Mutating a minibinder against a Dyadobacter nuclear transport factor 2 family protein

The starting design is a helical minibinder of 84 residues that rests against helices and loops of its target, a nuclear transport factor 2 family protein from Dyadobacter.

The target sequence, which may be one domain of the protein: MIDMKQFSNEWIEAWNDHDIEKILSHYSEDIEFYSPIIKQLGTNSEGVIRDKNTLKDYFQKALGLYPDLFFNLHEILVGTESLILFYSSVNNKKSAEFMQFDQEGKINFVRAHYN

The starting binder: NLGMTEEEARELLNFMREMMEEELAYAAPEDREEYREFIEEIREAADNPEKITPDEFRRIFRDFEDFMPDGGGVPAALAYLALR

Here is the predicted structure of the unmutated complex.
Amino acid sequence: MIDMKQFSNEWIEAWNDHDIEKILSHYSEDIEFYSPIIKQLGTNSEGVIRDKNTLKDYFQKALGLYPDLFFNLHEILVGTESLILFYSSVNNKKSAEFMQFDQEGKINFVRAHYN
Amino acid sequence: NLGMTEEEARELLNFMREMMEEELAYAAPEDREEYREFIEEIREAADNPEKITPDEFRRIFRDFEDFMPDGGGVPAALAYLALR
């Protein structure tokens, strides 16, 4: 069983370091990344990224557009091979992410939630 | 460094312009000149992407965020580039 608190702190640290390779090292090649943001495109009715190279591109663009991006972890909720992270960004914008893990401890499923 | 090519930046600018043009139809009459001025700013940037610094691009992007009524336009623009 992975240490969910340690994983969460390392995930937050990777984002706050703006280290794209360290961030991506947390994710499985089989990743399914759901975000309400992606669904709004109209041509992707599922609102999902299923490819790690596409996910890298998405994260990399976000880091470039938000050079002051910094996450503050507030709380985690632990489930069966899963985790919910509640954190905030600059300007006190809030996010809740459900993460599911594979047998290697990599994220293979995400559903992101935003206020 | 924006983490995108000049072509990708131009595509994102054009996507933002199109969304602004769509929103213009719903803007209050007193706000429409502001929308039109920003649409023209985006168009000029898309036509001359080599003249836009990363900081200027980020400013345009944040102005776009402020125009969108639910914040959805900015996330959609990022996802557009990732999924195109």

All structures here are modeled, so every effect on binding is a prediction rather than a measurement.

Binder helix 3 lays F57 and F61 against target L65, while its R58 and E65 supply hydrogen bonds. Helix 4 covers a largely hydrophobic surface that includes target I37, I38, L41 and Y58. Near the binder's N-terminus, M4 and E8 meet target K61.

Q: Binder E65, in helix 3, hydrogen-bonds to target Y66. Would you keep the E65Y variant or drop it?

A: Drop it; predicted binding suffers. The variant has no reliable placement on the target. A bulky ring may suit this polar spot less well than an acidic side chain.

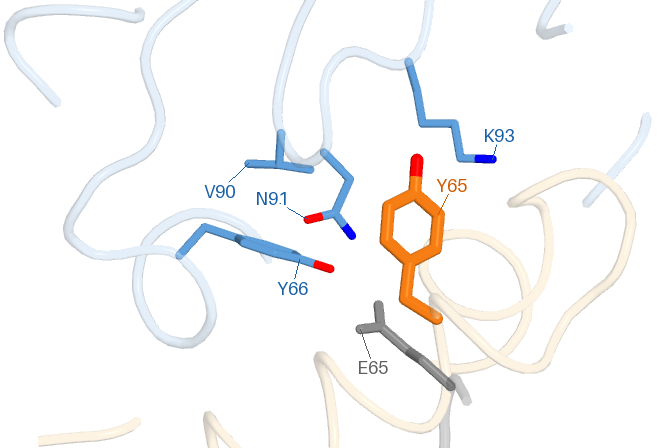
E65Y is shown with the old side chain in gray, the new one in orange, and target Y66, V90, N91 and K93 in blue. Throughout, dashed lines are the polar contacts of just the one model drawn; the discussion ignores those that don't recur across predictions.

Q: Binder P75, in helix 4, rests on target I37. Does P75W retain, exceed or fall short of the predicted binding of the running best?

A: It retains it, and is not carried forward. The tryptophan reaches target Y58, A62 and Y114, and the binder shifts, bringing its V74 against target Y66. These added contacts do not explain the lack of gain.

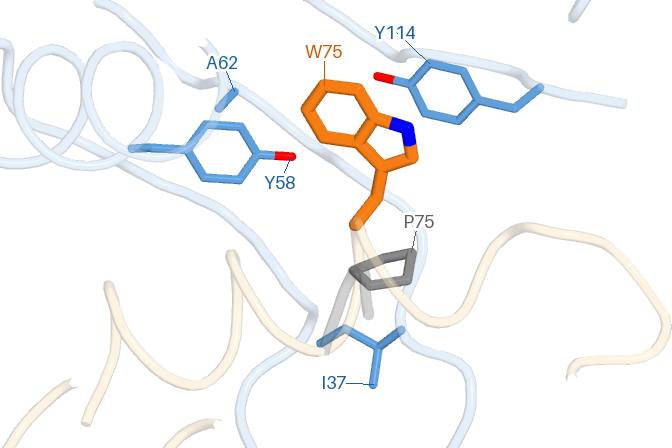
P75W is shown with target I37, Y58, A62 and Y114.

Q: Binder E8, in helix 1, forms a salt bridge with target K61 but lies near the like charge of target D57. Compared with the running best, does E8Q improve binding?

A: No, predicted binding declines, and the pose becomes uncertain. Glutamine removes both the repulsion and the salt bridge, which suggests that the attraction matters more.

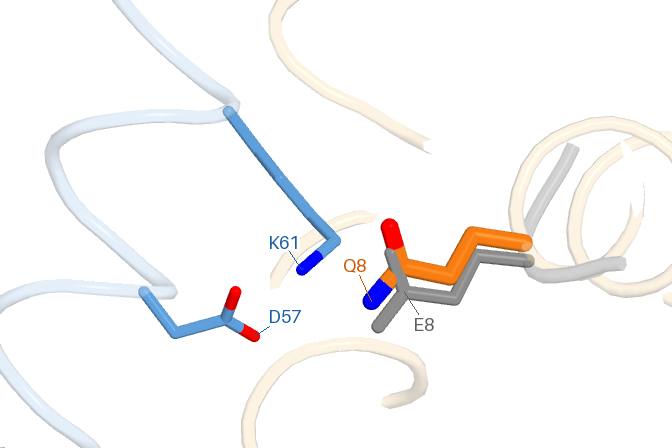
E8Q is shown with target D57 and K61.

Q: Binder N1, in the opening loop, grazes target G64, and binder A76, in helix 4, grazes target I37, Q40 and L41. Does combining N1V and A76L reduce affinity?

A: Yes, it reduces predicted affinity. No dependable pose emerges, and the loss cannot be assigned to either mutation.

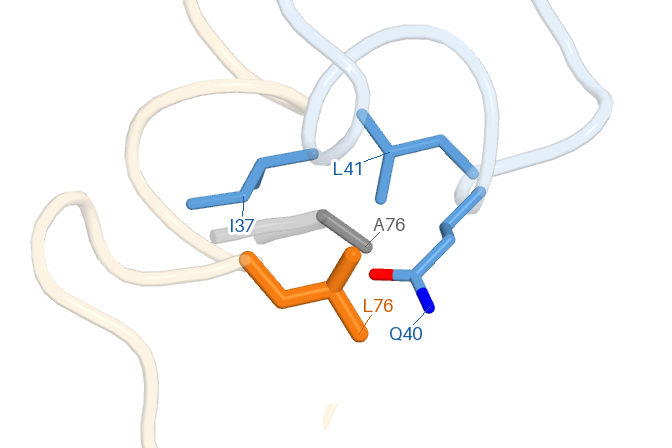
A76L is shown with target I37, Q40 and L41.

Q: Binder F61, in helix 3, lies against target L65 and Y66. Would F61M be a step backward?

A: Yes, modeled binding worsens, with no clear docking position. A flexible methionine may cover these hydrophobic side chains less well than a flat, rigid ring.

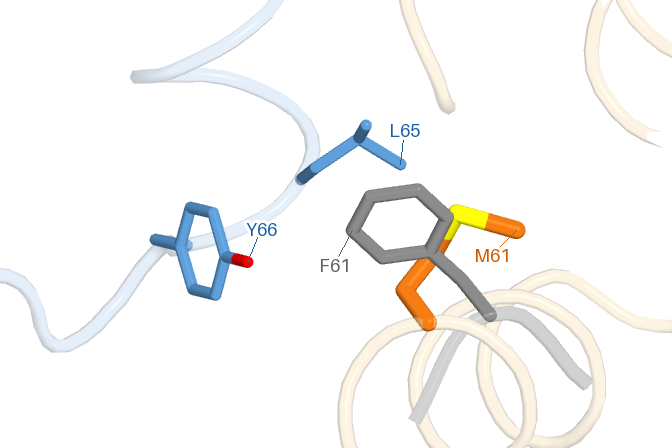
F61M is shown with target L65 and Y66.

Q: Binder R58, in helix 3, hydrogen-bonds to the backbone of target G64 and leans on target P67. Rate R58H: helps, hurts or neutral?

A: It hurts predicted binding and leaves the pose unresolved. Histidine probably lacks the reach to replace arginine's hydrogen bond.

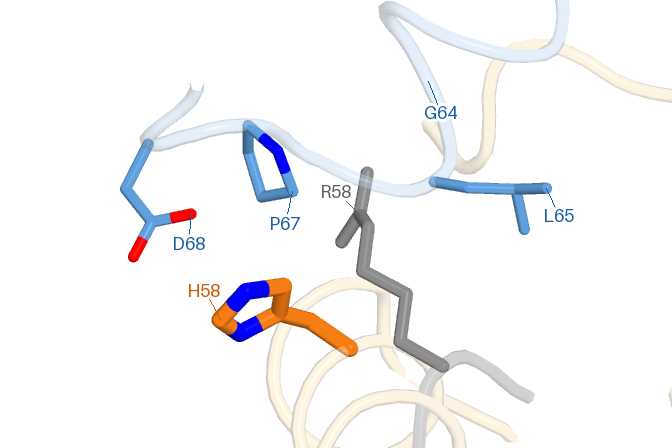
R58H is shown with target G64, L65, P67 and D68.

Q: Binder G3, in the opening loop, only brushes target K61. Would you keep the G3N variant or drop it?

A: Keep it; predicted binding improves greatly, making this the running best. The asparagine lies against target Q60 and hydrogen-bonds to its backbone, while binder L78 gains contact with target A62. The new polar side chain plausibly anchors the loop.

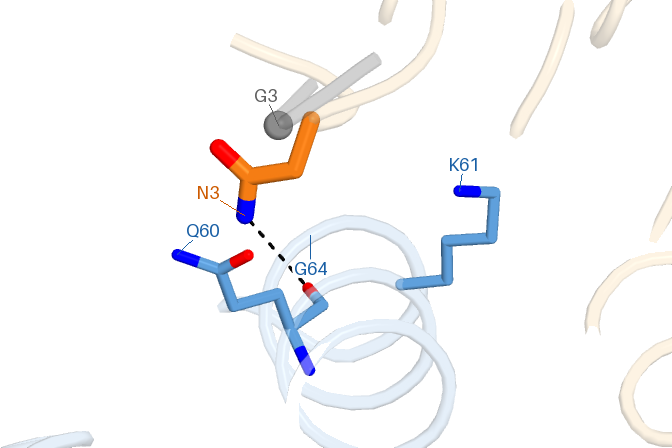
G3N is shown with target Q60, K61 and G64.

Q: In binder helix 4, P75 now skims target Y58, and A82 sits against that same ring. Does P75M with A82Q retain, exceed or fall short of the binding of the running best?

A: It is predicted to retain it, and neither mutation is kept. Binder M75 meets target Y58 and Y114, and binder Q82 stays on Y58. As the pose shifts, target I38 exchanges binder A79 for M19, so gains and losses may cancel.

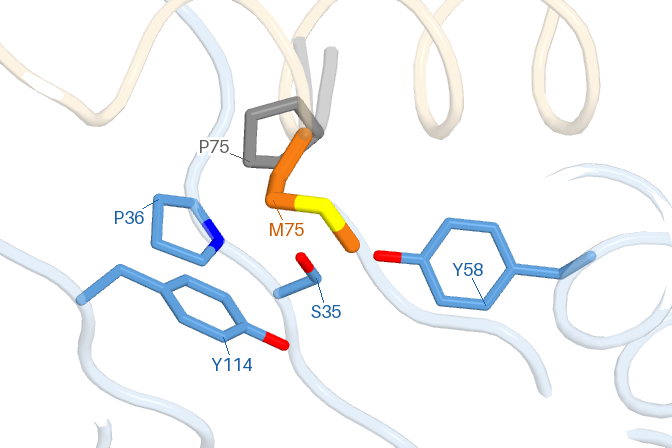
P75M is shown with target S35, P36, Y58 and Y114.

Q: Binder F15, in helix 1, contacts target L41. Compared with the running best, does F15W improve binding?

A: No, computed binding is on a par, so F15 stays. The tryptophan finds no lasting target contact, and binder F61 loses target Y66. The contacts do not show why these losses are tolerated.

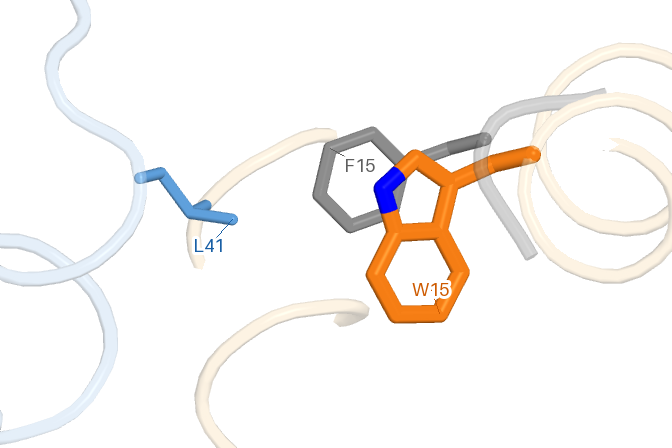
F15W is shown with target L41.

Q: Binder R58 still hydrogen-bonds to the backbone of target G64 and now lies along target L65 and P67. Does R58Y reduce affinity?

A: Yes, predicted affinity drops sharply, and the binder cannot be placed with confidence. As with histidine, a ring seems a poor substitute for arginine's long, flexible chain and charged, hydrogen-donating tip.

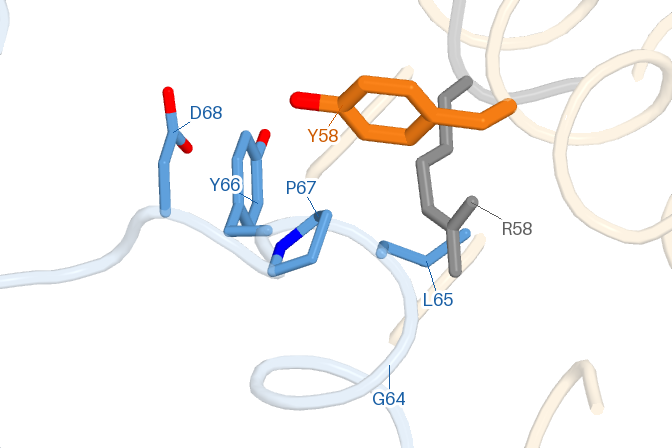
R58Y is shown with target G64, L65, Y66, P67 and D68.

Q: Binder L2, in the opening loop, makes only glancing contact with target Q60, K61, G64 and L65. Would L2H be a step backward?

A: Yes, predicted binding becomes far worse, with no trustworthy pose. Such light contacts do not explain so large a loss, though leucine might help shape the loop carrying binder N3 and M4.

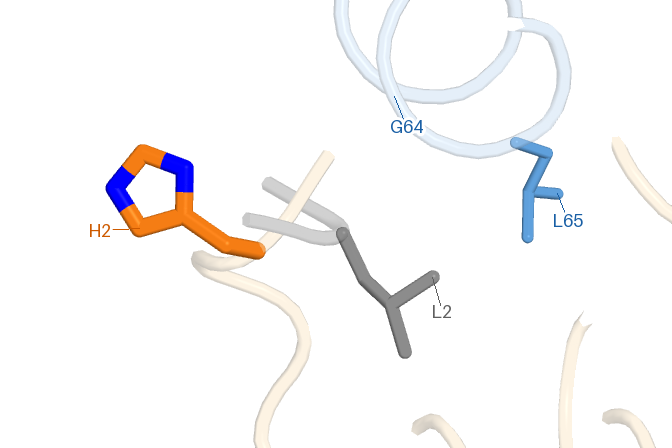
L2H is shown with target G64 and L65.

Q: Binder E65 hydrogen-bonds to target Y66, and binder P75 lightly touches target Y58. Rate E65D with P75W: helps, hurts or neutral?

A: The pair helps predicted binding, and both join G3N in the running best. Binder D65 trades the hydrogen bond for a salt bridge with target K93, while binder W75 settles against target Y58, A62 and Y114. Elsewhere, binder R62 forms a salt bridge with target D68, and the backbone of binder N3 bonds to target K61.

Added charge pairing and aromatic packing may work together. P75W alone is neutral in the starting design and E65D is untested alone, so neither can take sole credit.

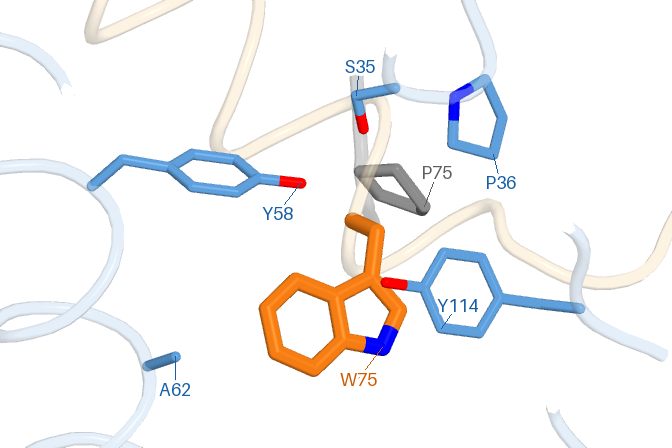
P75W is shown with target S35, P36, Y58, A62 and Y114.

Q: Binder V74, in helix 4, presses on target Y66. Would you keep the V74G variant or drop it?

A: Keep it; modeled binding improves, and this becomes the running best. Glycine scarcely touches target Y66, but the pose shifts. Binder W75 exchanges target Y114 for target W15, and binder D65 leaves target K93 to hydrogen-bond with Y66. Removing the valine side chain may give the neighboring tryptophan room to seat better.

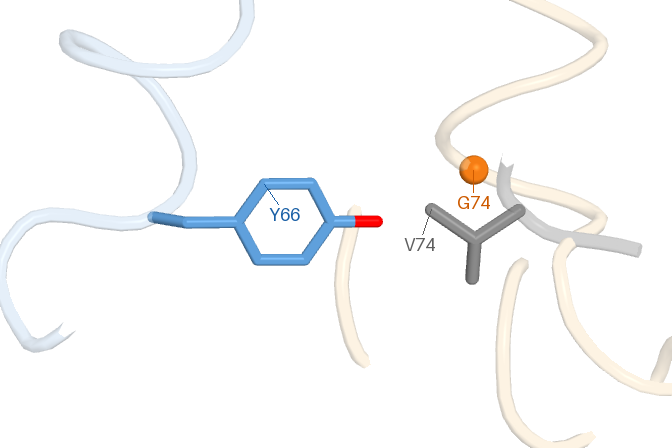
V74G is shown with target Y66.

Q: Binder L78, in helix 4, nestles among target Y58, K61, A62 and L65. Does L78I retain, exceed or fall short of the binding of the running best?

A: It is expected to retain it, and leucine stays. Isoleucine keeps those partners and adds target Y66, while binder E8 and R58 lose some packing. This site seems to accept either hydrophobic shape.

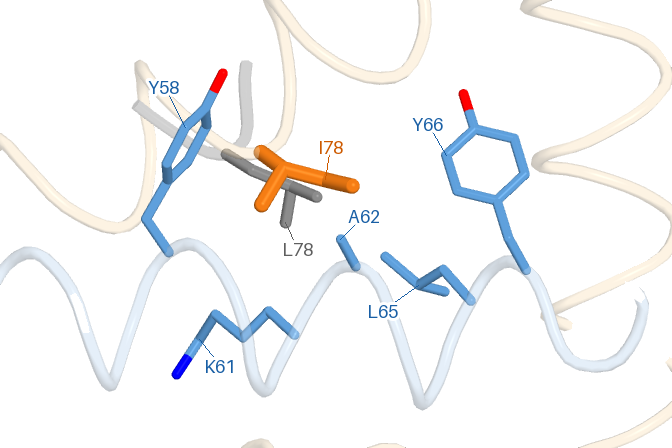
L78I is shown with target Y58, K61, A62, L65 and Y66.

Q: Binder D65 hydrogen-bonds to target Y66, and binder A76 now rests against target Q40 and L41. Compared with the running best, does D65N with A76F improve binding?

A: No, predicted binding declines. Binder N65 keeps the hydrogen bond and binder F76 adds target I37, but binder W75 loses target W15 and binder F15 loses target L41. Both variants with a larger residue at position 76 fare worse, hinting at crowding. Each carries a second mutation, however, and here the lost charge could matter too.

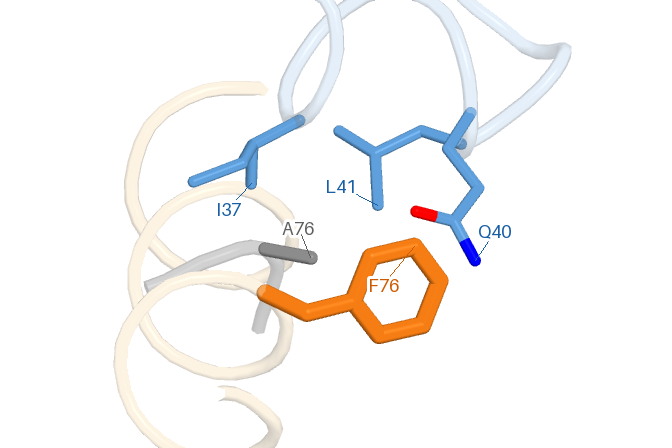
A76F is shown with target I37, Q40 and L41.

Q: Binder F15 contacts target L41, and binder Y80, in helix 4, contacts target T43. Does combining F15L and Y80E reduce affinity?

A: Yes, it greatly reduces predicted affinity, and no convincing pose is found. Removing both aromatic rings may weaken packing along this target loop, though this variant alone cannot separate their effects.

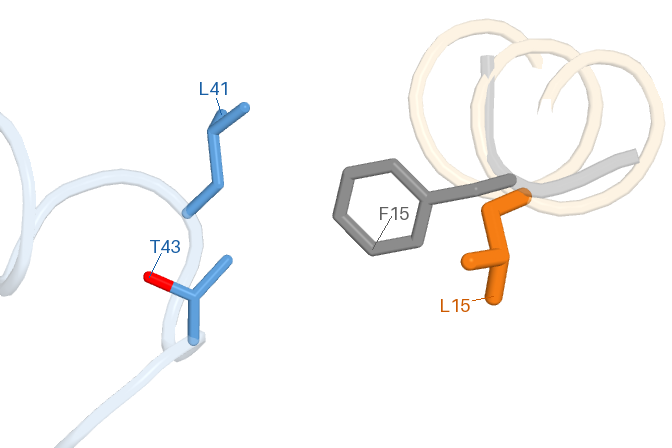
F15L is shown with target L41 and T43, with the variant laid onto the earlier design's pose.

Q: Would F15L alone, replacing the binder's ring against target L41, be a step backward?

A: Yes, computed binding worsens. Leucine makes no stable target contact, and binder A76 also loses target L41. Tryptophan at position 15 loses contact without a penalty, so aromatic bulk may matter for supporting the binder's own shape. The milder loss here suggests that Y80E adds harm in the paired variant.

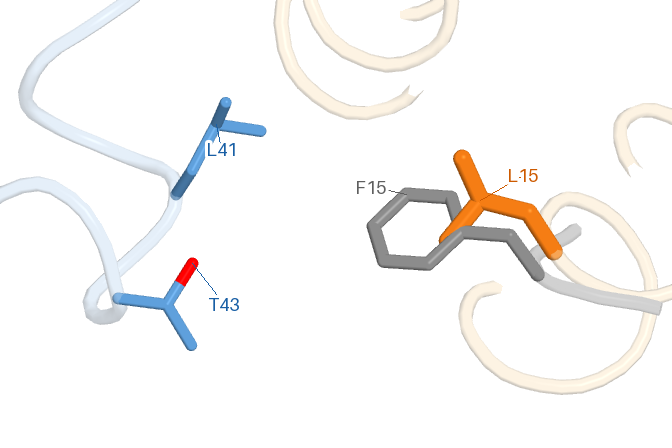
F15L is shown with target L41 and T43.

Q: In binder helix 4, L78 contacts target Y58, K61, A62 and L65, and L81 lies along target K61. Rate L78I with L81I: helps, hurts or neutral?

A: The pair hurts predicted binding. Both isoleucines keep the old partners, and I78 adds target Y66, but binder F15, R58 and A76 lose packing against target L41, L65 and Q40, respectively. Since L78I alone is neutral, L81I or the combination is the likely cause, perhaps because branching close to the backbone strains the helix.

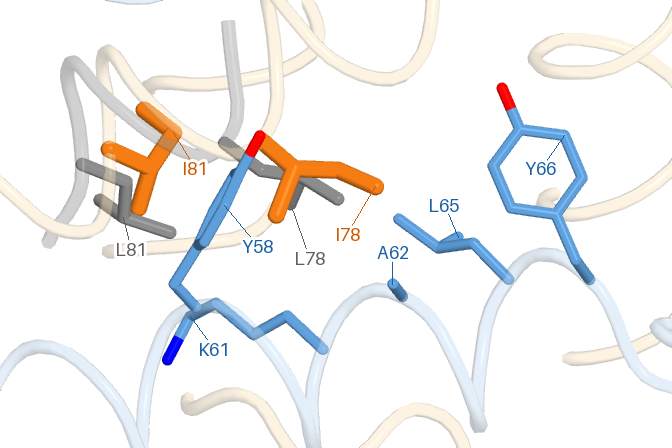
L78I and L81I are shown with target Y58, K61, A62, L65 and Y66.

The overall best design carries G3N, E65D, V74G and P75W. It is predicted to bind far better than the start, with a confidently modeled interface.

Its sequence: NLNMTEEEARELLNFMREMMEEELAYAAPEDREEYREFIEEIREAADNPEKITPDEFRRIFRDFDDFMPDGGGGWAALAYLALR

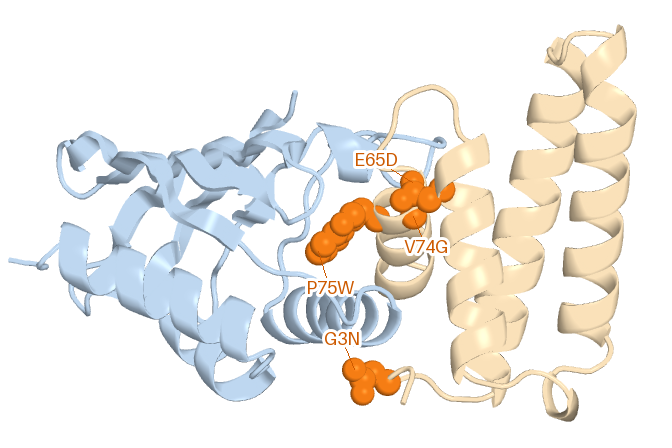
The final complex is shown with the target in pale blue, the binder in pale orange, and the side chains that differ from the start as orange spheres.

The predictions favor a binder that covers the target's hydrophobic surface around Y58, A62, L65 and Y66. Binder F57, F61, W75 and L78 carry this patch, with W75 also reaching target W15, I37 and L69. Isoleucine is tolerated at position 78, and glycine is preferred to valine beside the tryptophan. Along the target loop holding L41 and T43, the models favor an aromatic residue at binder position 15 and, less certainly, tyrosine at 80 and alanine at 76.

Around that patch, the favored binder residues are polar: asparagine at 3 and arginine at 58 to bond with the target backbone, glutamate at 8 to pair with target K61, and an acidic side chain at 65 near target Y66. The predictions argue against rings at binder positions 58 and 65, removing the charge at 8, removing the ring at 15 or 61, histidine at 2, and isoleucine at both 78 and 81.